Replacements in a minibinder against PTS fructose transporter subunit IIA

The target is PTS fructose transporter subunit IIA from Peptoniphilaceae.

Target sequence: MAIITENGILLNQKFSNKKEVLRKLSELSVELGISSSKNEVFKSYVDRENEGLTGMMNNFAIPHAKSSSVKTAQILFIRNENDIEDWETLDESKVNLIISLLIPEDNNEEHLKLLANISRKLMNEENIEILKNAKTKDEILKLLSII

Starting binder sequence: SKTEEVVEKLKEALDTVNVDPSLRAGKDELLDEAKEAHRAGASRRRVPIAMAIIITLVMDILIEHGAEEALKKYPSEDLFKEAEQD

Modelled complex:
């Protein structure tokens, strides 16, 4: 199974707050067959948010859920048209780009691999510009599918 | 450089926990890649988002291993501000 699919990429969204995004990610994970319980996935997202910041810098957040209801490791991507004001970040920028990880409970190796590979991609400023400005899901899919 | 000093601190923090050797090798490789990107001028910006994610990754490892002393010694905000000085 590919680590990211076109149906896991949502552009031009208008979510108002962090909780709405986490609920959508949880629902989407079940709709796409990644997870078996949206409530368990949502709880996992919230638990991680309570452990520390997932808002990074340059308008990015990397929320992640690690749960026994996640069947396979997957990335979901959301680009919001408006800033999400209640997502705290390290540089005080406002979140509007979300790269979300979904990880099976007993797969720490995959969790760390995905974060590392995302970091490698984001070392290149051209990749950041693609995530911020791409007009099509295909451009984002090509960038993130080789993680 | 400050970025290289932060990379070394992150390696020291990882030394305080028993990470599986293959996971540790992958983390060392990522940290070395960050140093090389900095030396090649990719860090002309204050602190790239990649460094923020790497710091978060190491903190997640420390949290999973219950490394309370390392977490107190290497607070992520302090590491981020230090790398930002470059």

Every structure and every change in binding described here is a computational prediction that no measurement has confirmed.

1. Problem: The starting binder is our first working design, and its L57, in helix 3, rests against target L112 and L115. What does L57→R do? Solution: The mutant is predicted to bind more weakly and is set aside. It cannot be placed reliably on the target, but a charged group probably suits two leucine neighbors poorly.

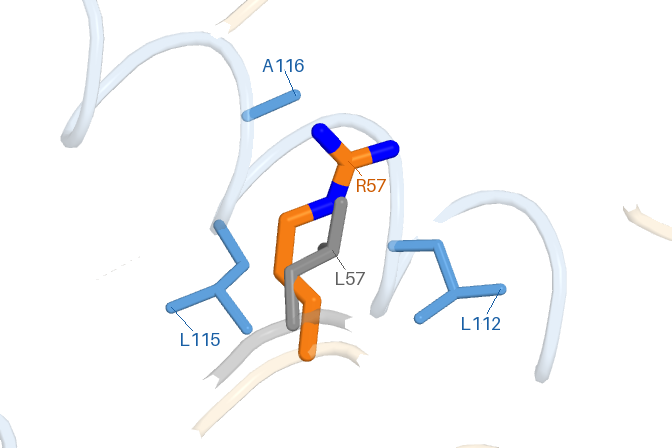
L57→R beside target L112, L115 and A116, with the old side chain gray, the new one orange and target residues blue. Dashes in these pictures mark polar contacts in a single prediction; a bond that most other predictions lack is treated as absent in the text.

2. Problem: In binder helix 2, L30 lies against target A116 and R120. How does the smaller, more polar side chain of L30→T fare? Solution: The replacement is computed to be unfavorable, so L30 stays. No dependable bound structure emerges; threonine may be too short to cover the same surface.

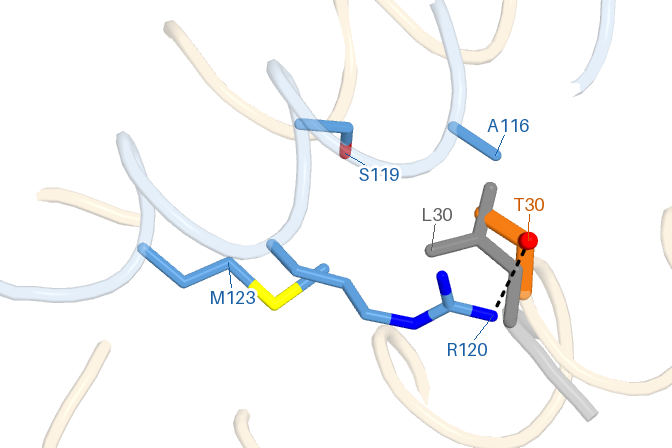
L30→T with target A116, S119, R120 and M123.

3. Problem: In binder helix 3, A52 sits against target M56, while I63 only grazes target E51. What follows from A52→D/I63→E? Solution: A predicted loss, and the working design stands. The binding geometry is uncertain. One new acid could be crowded against methionine and the other repelled by glutamate, but their effects cannot be separated.

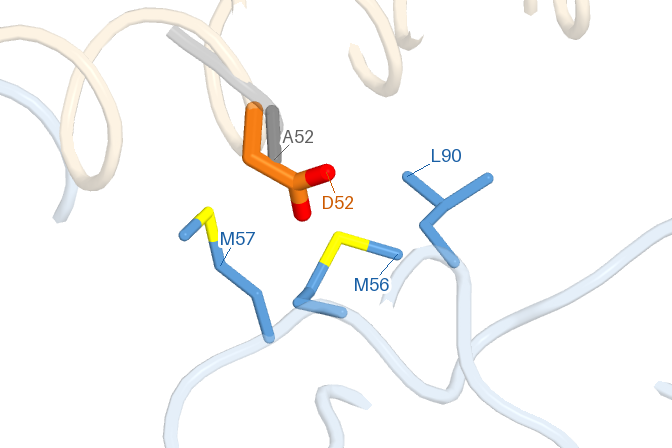
A52→D, overlaid on the working design's pose, near target M56, M57 and L90.

4. Problem: Binder E33, in helix 2, forms a salt bridge with target R120, and binder I54, in helix 3, brushes target S119 and M123. What should we expect of E33→D/I54→Q? Solution: This mutant is predicted to bind worse and is dropped. Without a trustworthy model of the complex, we can only suggest that the shorter acid reaches the arginine less well, or that glutamine disturbs nonpolar packing.

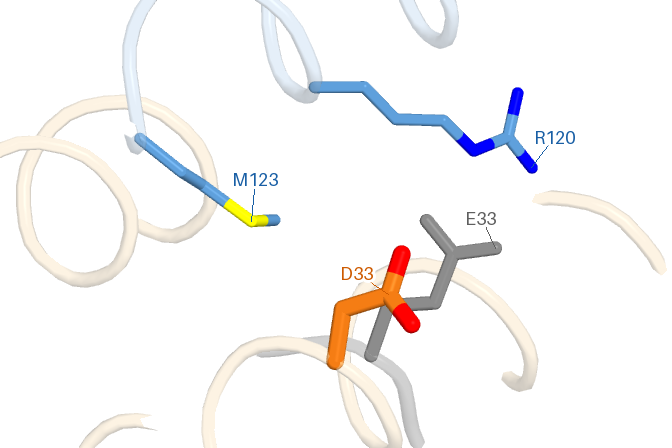
E33→D, overlaid on the working design's pose, near target R120 and M123.

5. Problem: Binder L23, in helix 2, touches target L112, and binder A50, in helix 3, meets target S119 and M123. Where does L23→E/A50→M leave us? Solution: Predicted binding is about the same, and neither replacement is kept. The glutamate still touches target L112, and the methionine retains target M123. Binder D60 gains contact with target L115 as binder A52 loses target M56, so small changes may cancel.

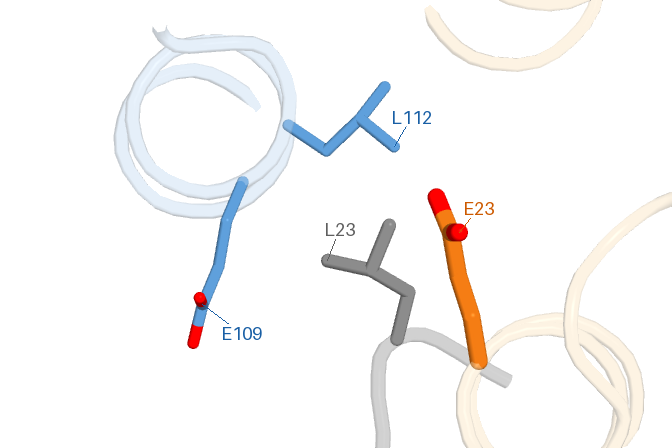
L23→E with target E109 and L112.

6. Problem: Binder A37, in helix 2, scarcely reaches target M123, whereas binder L57 leans on target L112 and L115. What happens with A37→V/L57→V? Solution: The pair is computed to be unfavorable and is discarded. Its contacts cannot be assigned reliably. Valine has less reach than leucine and favors helices less than either original residue, so either replacement could be responsible.

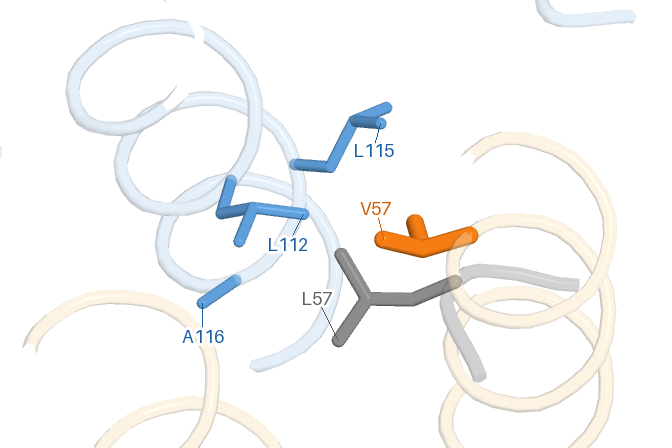
L57→V with target L112, L115 and A116.

7. Problem: Binder A52 offers target M56 just a methyl group. What is the effect of adding nonpolar bulk with A52→I? Solution: Weaker binding is predicted, so alanine remains. The mutant has no well-defined placement. Since the aspartate-containing mutant also lost ground, this position may have room only for a small side chain.

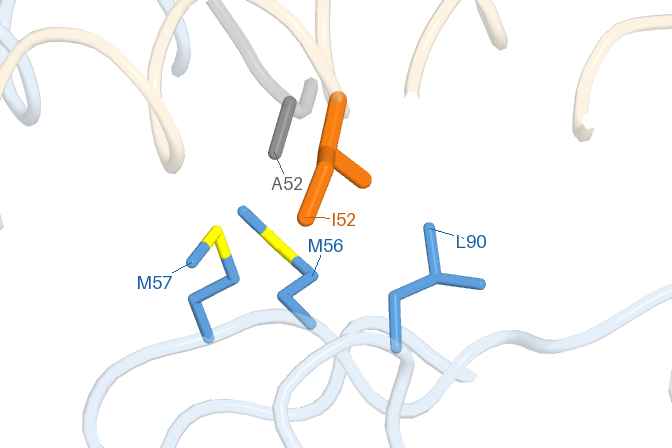
A52→I with target M56, M57 and L90.

8. Problem: T56, in binder helix 3, makes only glancing contact with target R48, L53 and M56. How does T56→L compare? Solution: It is predicted to bind more tightly and becomes the working design. The leucine nestles against target M56, I62 and H64, and binder D60 gains a hydrogen bond to target H111. A longer, helix-friendly side chain probably fills a largely nonpolar space that threonine leaves open.

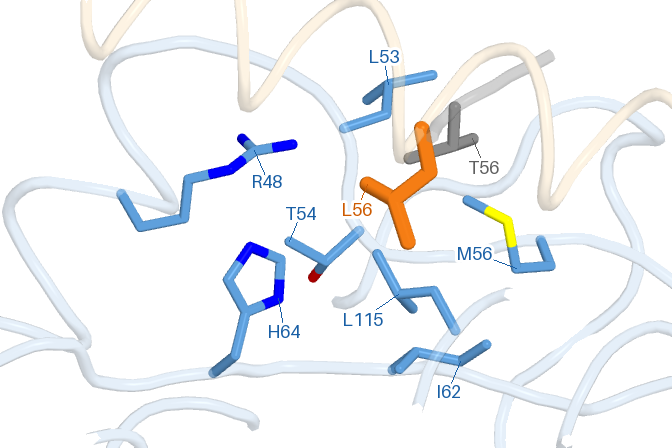
T56→L among target R48, L53, M56, I62 and H64.

9. Problem: Near the start of binder helix 3, R46 lies along target M123. What if R46→G removes the side chain? Solution: The result is a predicted gain, and G46 joins the working design. Glycine only skims target L122, M123, E125 and I128. However, binder S43 now meets target E125, binder L30 picks up target R120, and binder R45 makes a backbone hydrogen bond to target N58, while some packing elsewhere is lost. Removing a bulky residue may let this end of the helix settle closer.

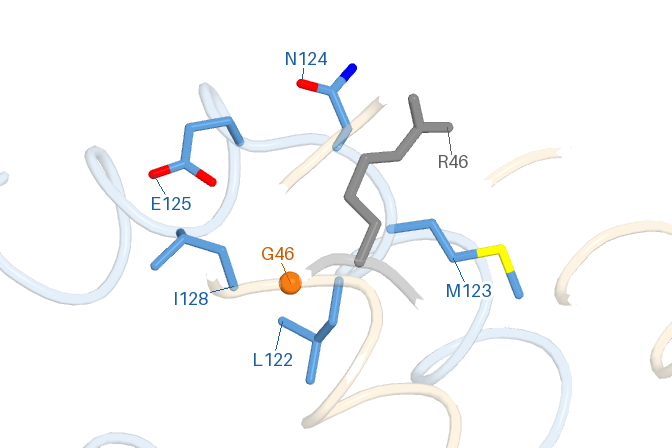
R46→G with target L122, M123, E125 and I128.

10. Problem: Binder L30 contacts both target A116 and the positively charged target R120. What does an acid do here, in L30→E? Solution: The mutant is predicted to bind far worse, and leucine is retained. No credible complex is obtained. Together with the threonine result, this suggests that covering the alanine and the arginine's hydrocarbon stem matters more than offering an opposite charge.

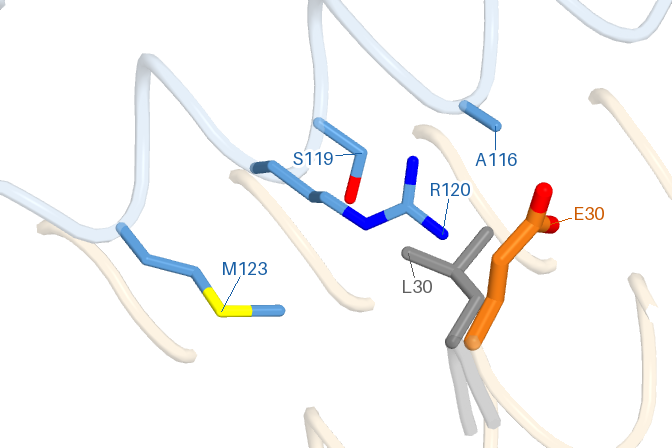
L30→E with target A116, S119, R120 and M123.

11. Problem: In the working design, binder I54 rests on target S119. How does the polar replacement I54→N perform? Solution: It brings a large predicted loss and is rejected. The bound arrangement is unresolved, and the serine contact alone hardly explains such a drop. Asparagine may weaken helix 3 or its nonpolar packing, which would also fit the earlier loss for the glutamine-containing mutant.

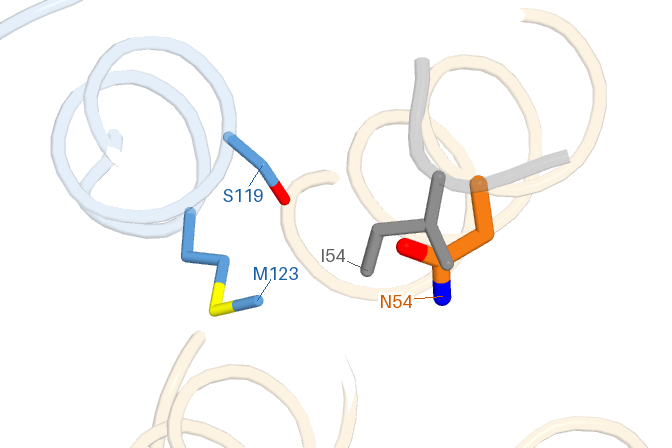
I54→N with target S119 and M123.

12. Problem: Binder R45, in helix 3, forms salt bridges with target E125 and E129 and a backbone hydrogen bond with target N58, but sits near the like charge of target K132. Which way does R45→A tip the balance? Solution: It is computed to be unfavorable, so arginine stays. Alanine touches target E125 and makes a backbone hydrogen bond to it. The salt bridges at this position vanish, which probably outweighs both the relief from repulsion and the contacts gained elsewhere.

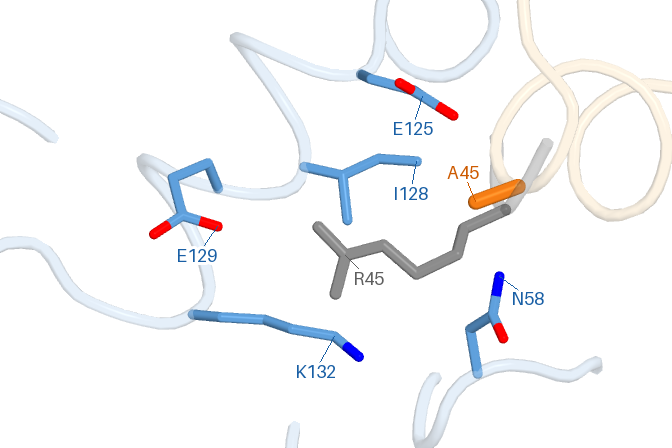
R45→A with target N58, E125, E129 and K132.

13. Problem: Binder I49, in helix 3, sits among target M57, N58, F60 and L122, while binder E77, in helix 5, has no lasting partner on the target. What comes of I49→M/E77→K? Solution: The mutant is predicted to bind far more tightly and becomes the working design. Methionine keeps target M57, F60 and L122 and trades N58 for I128. Lysine forms a salt bridge with target E88 and lies against target L90. Nearby contacts shift too, with binder I53 gaining target I118 and binder R45 losing its backbone bond to target N58. Both flexible nonpolar packing and the new charge pair may help, but neither replacement is tested alone.

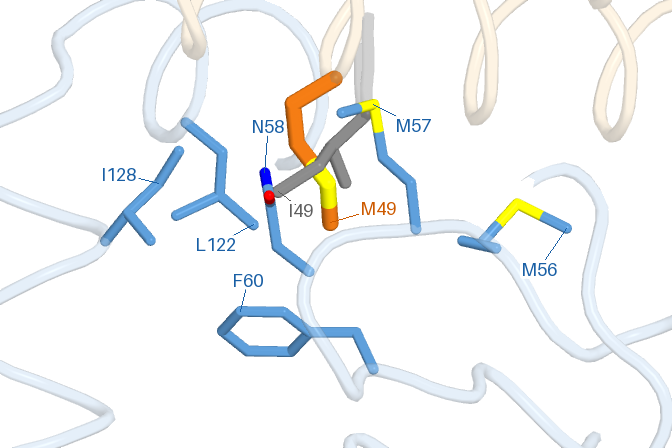
I49→M among target M57, N58, F60, L122 and I128.

14. Problem: Binder E64, in helix 3, makes a salt bridge with target K66 and a hydrogen bond with target N108. What does shortening it by E64→D do? Solution: Predicted binding is essentially unchanged, and the working design keeps E64. Aspartate holds the salt bridge but loses target N108, while binder K77 gains target L53. Charge may matter more than length here.

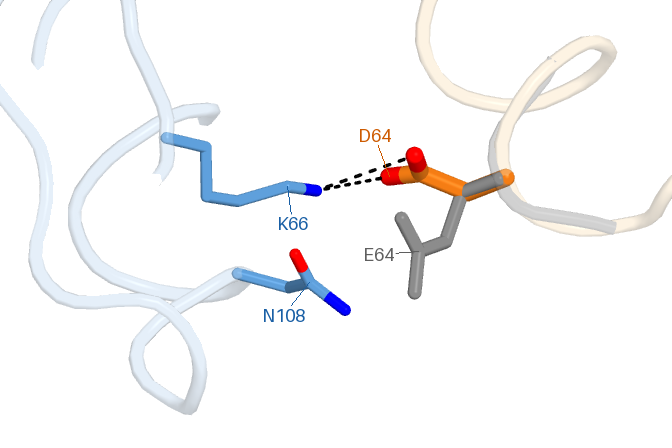
E64→D with target K66 and N108.

15. Problem: Return to binder L30, against target A116 and R120. How does an aromatic ring, L30→F, fare? Solution: The mutant is predicted to bind worse and is not carried forward. The ring keeps both partners and adds target S119, yet binder I53 loses target M56. The extra bulk may shift the neighboring helix, so added contacts need not mean a better fit.

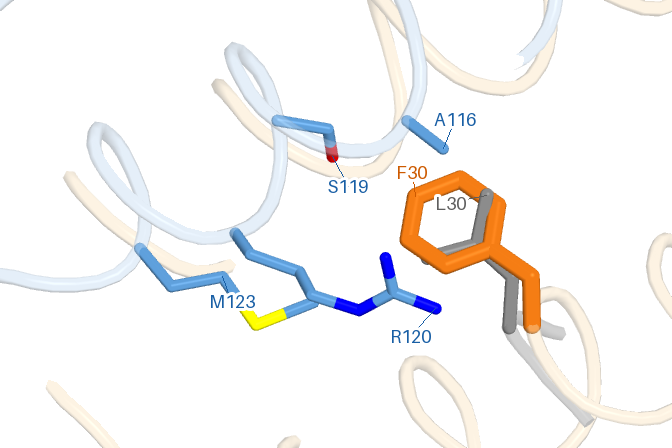
L30→F with target A116, S119, R120 and M123.

16. Problem: S76, in binder helix 5, lightly brushes target L53 and L90. What happens when S76→A removes its hydroxyl? Solution: A loss is predicted, and serine stays. Alanine retains only a faint contact with target L90. These marginal contacts do not explain the result.

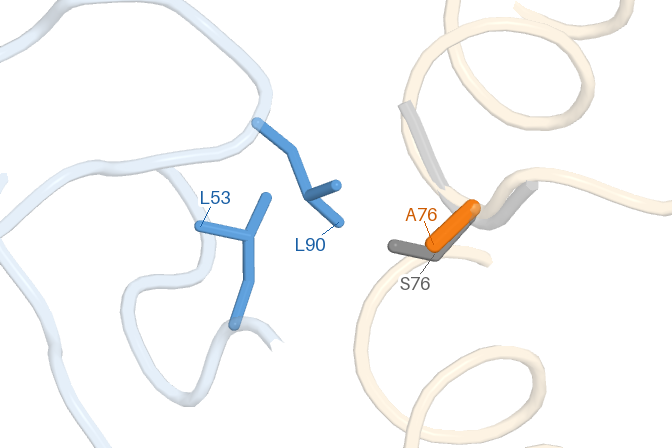
S76→A with target L53 and L90.

17. Problem: P48, early in binder helix 3, touches target M57. What should we expect from P48→L? Solution: The replacement is computed to be favorable and enters the working design. Leucine also contacts target M57, and binder R45 gains packing against target N58. Leucine may cover the methionine better, or removing proline may let the backbone adjust.

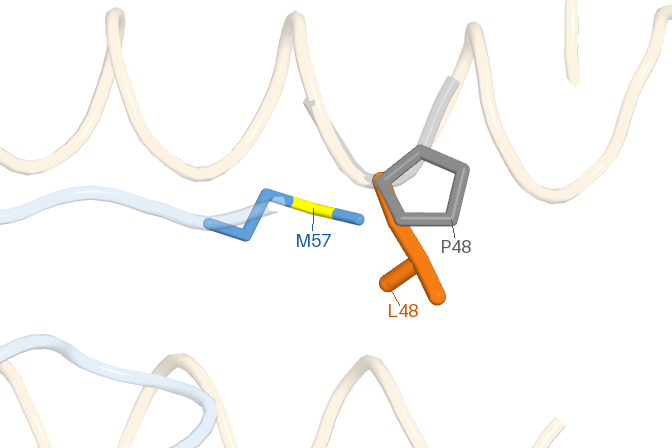
P48→L with target M57.

The best design overall carries R46→G/P48→L/I49→M/T56→L/E77→K and is predicted to bind far better than the starting binder, with a confidently modelled interface.

Final binder sequence: SKTEEVVEKLKEALDTVNVDPSLRAGKDELLDEAKEAHRAGASRRGVLMAMAIIILLVMDILIEHGAEEALKKYPSKDLFKEAEQD

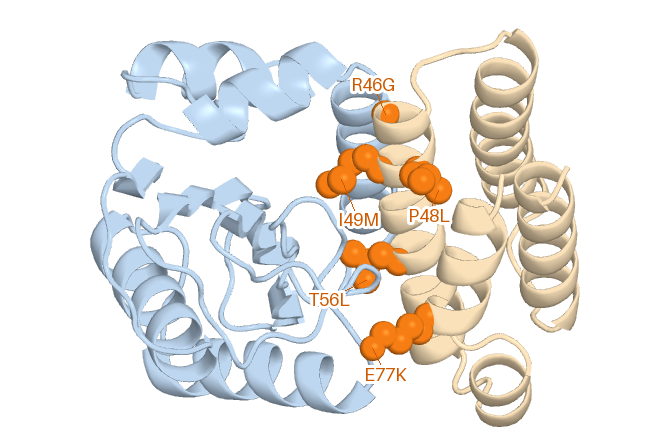
The whole final complex, with the target pale blue, the binder pale orange and side chains that differ from the start as orange spheres.

What, then, does this target want? The predictions favor a nonpolar face on binder helix 3, where L48, M49, I53, L56 and L57 cover target M56, M57, F60, I62, L112, L115 and L122. Size matters alongside greasiness: the binder does best, among the variants tried, with glycine at 46, alanine at 52, isoleucine at 54 and leucine at 30 in helix 2.

Around that face, the predictions favor complementary charges. Binder R45 pairs with target E125 and E129, and either acid at binder position 64 pairs with target K66. The model also joins binder E33, D60 and K77 to target R120, R48 and E88, respectively, although no mutant isolates their contributions.

On the binder, the predictions argue against arginine at 57, polar or aromatic replacements at 30, polar ones at 54, added bulk at 52, and trimming R45 or S76 to alanine.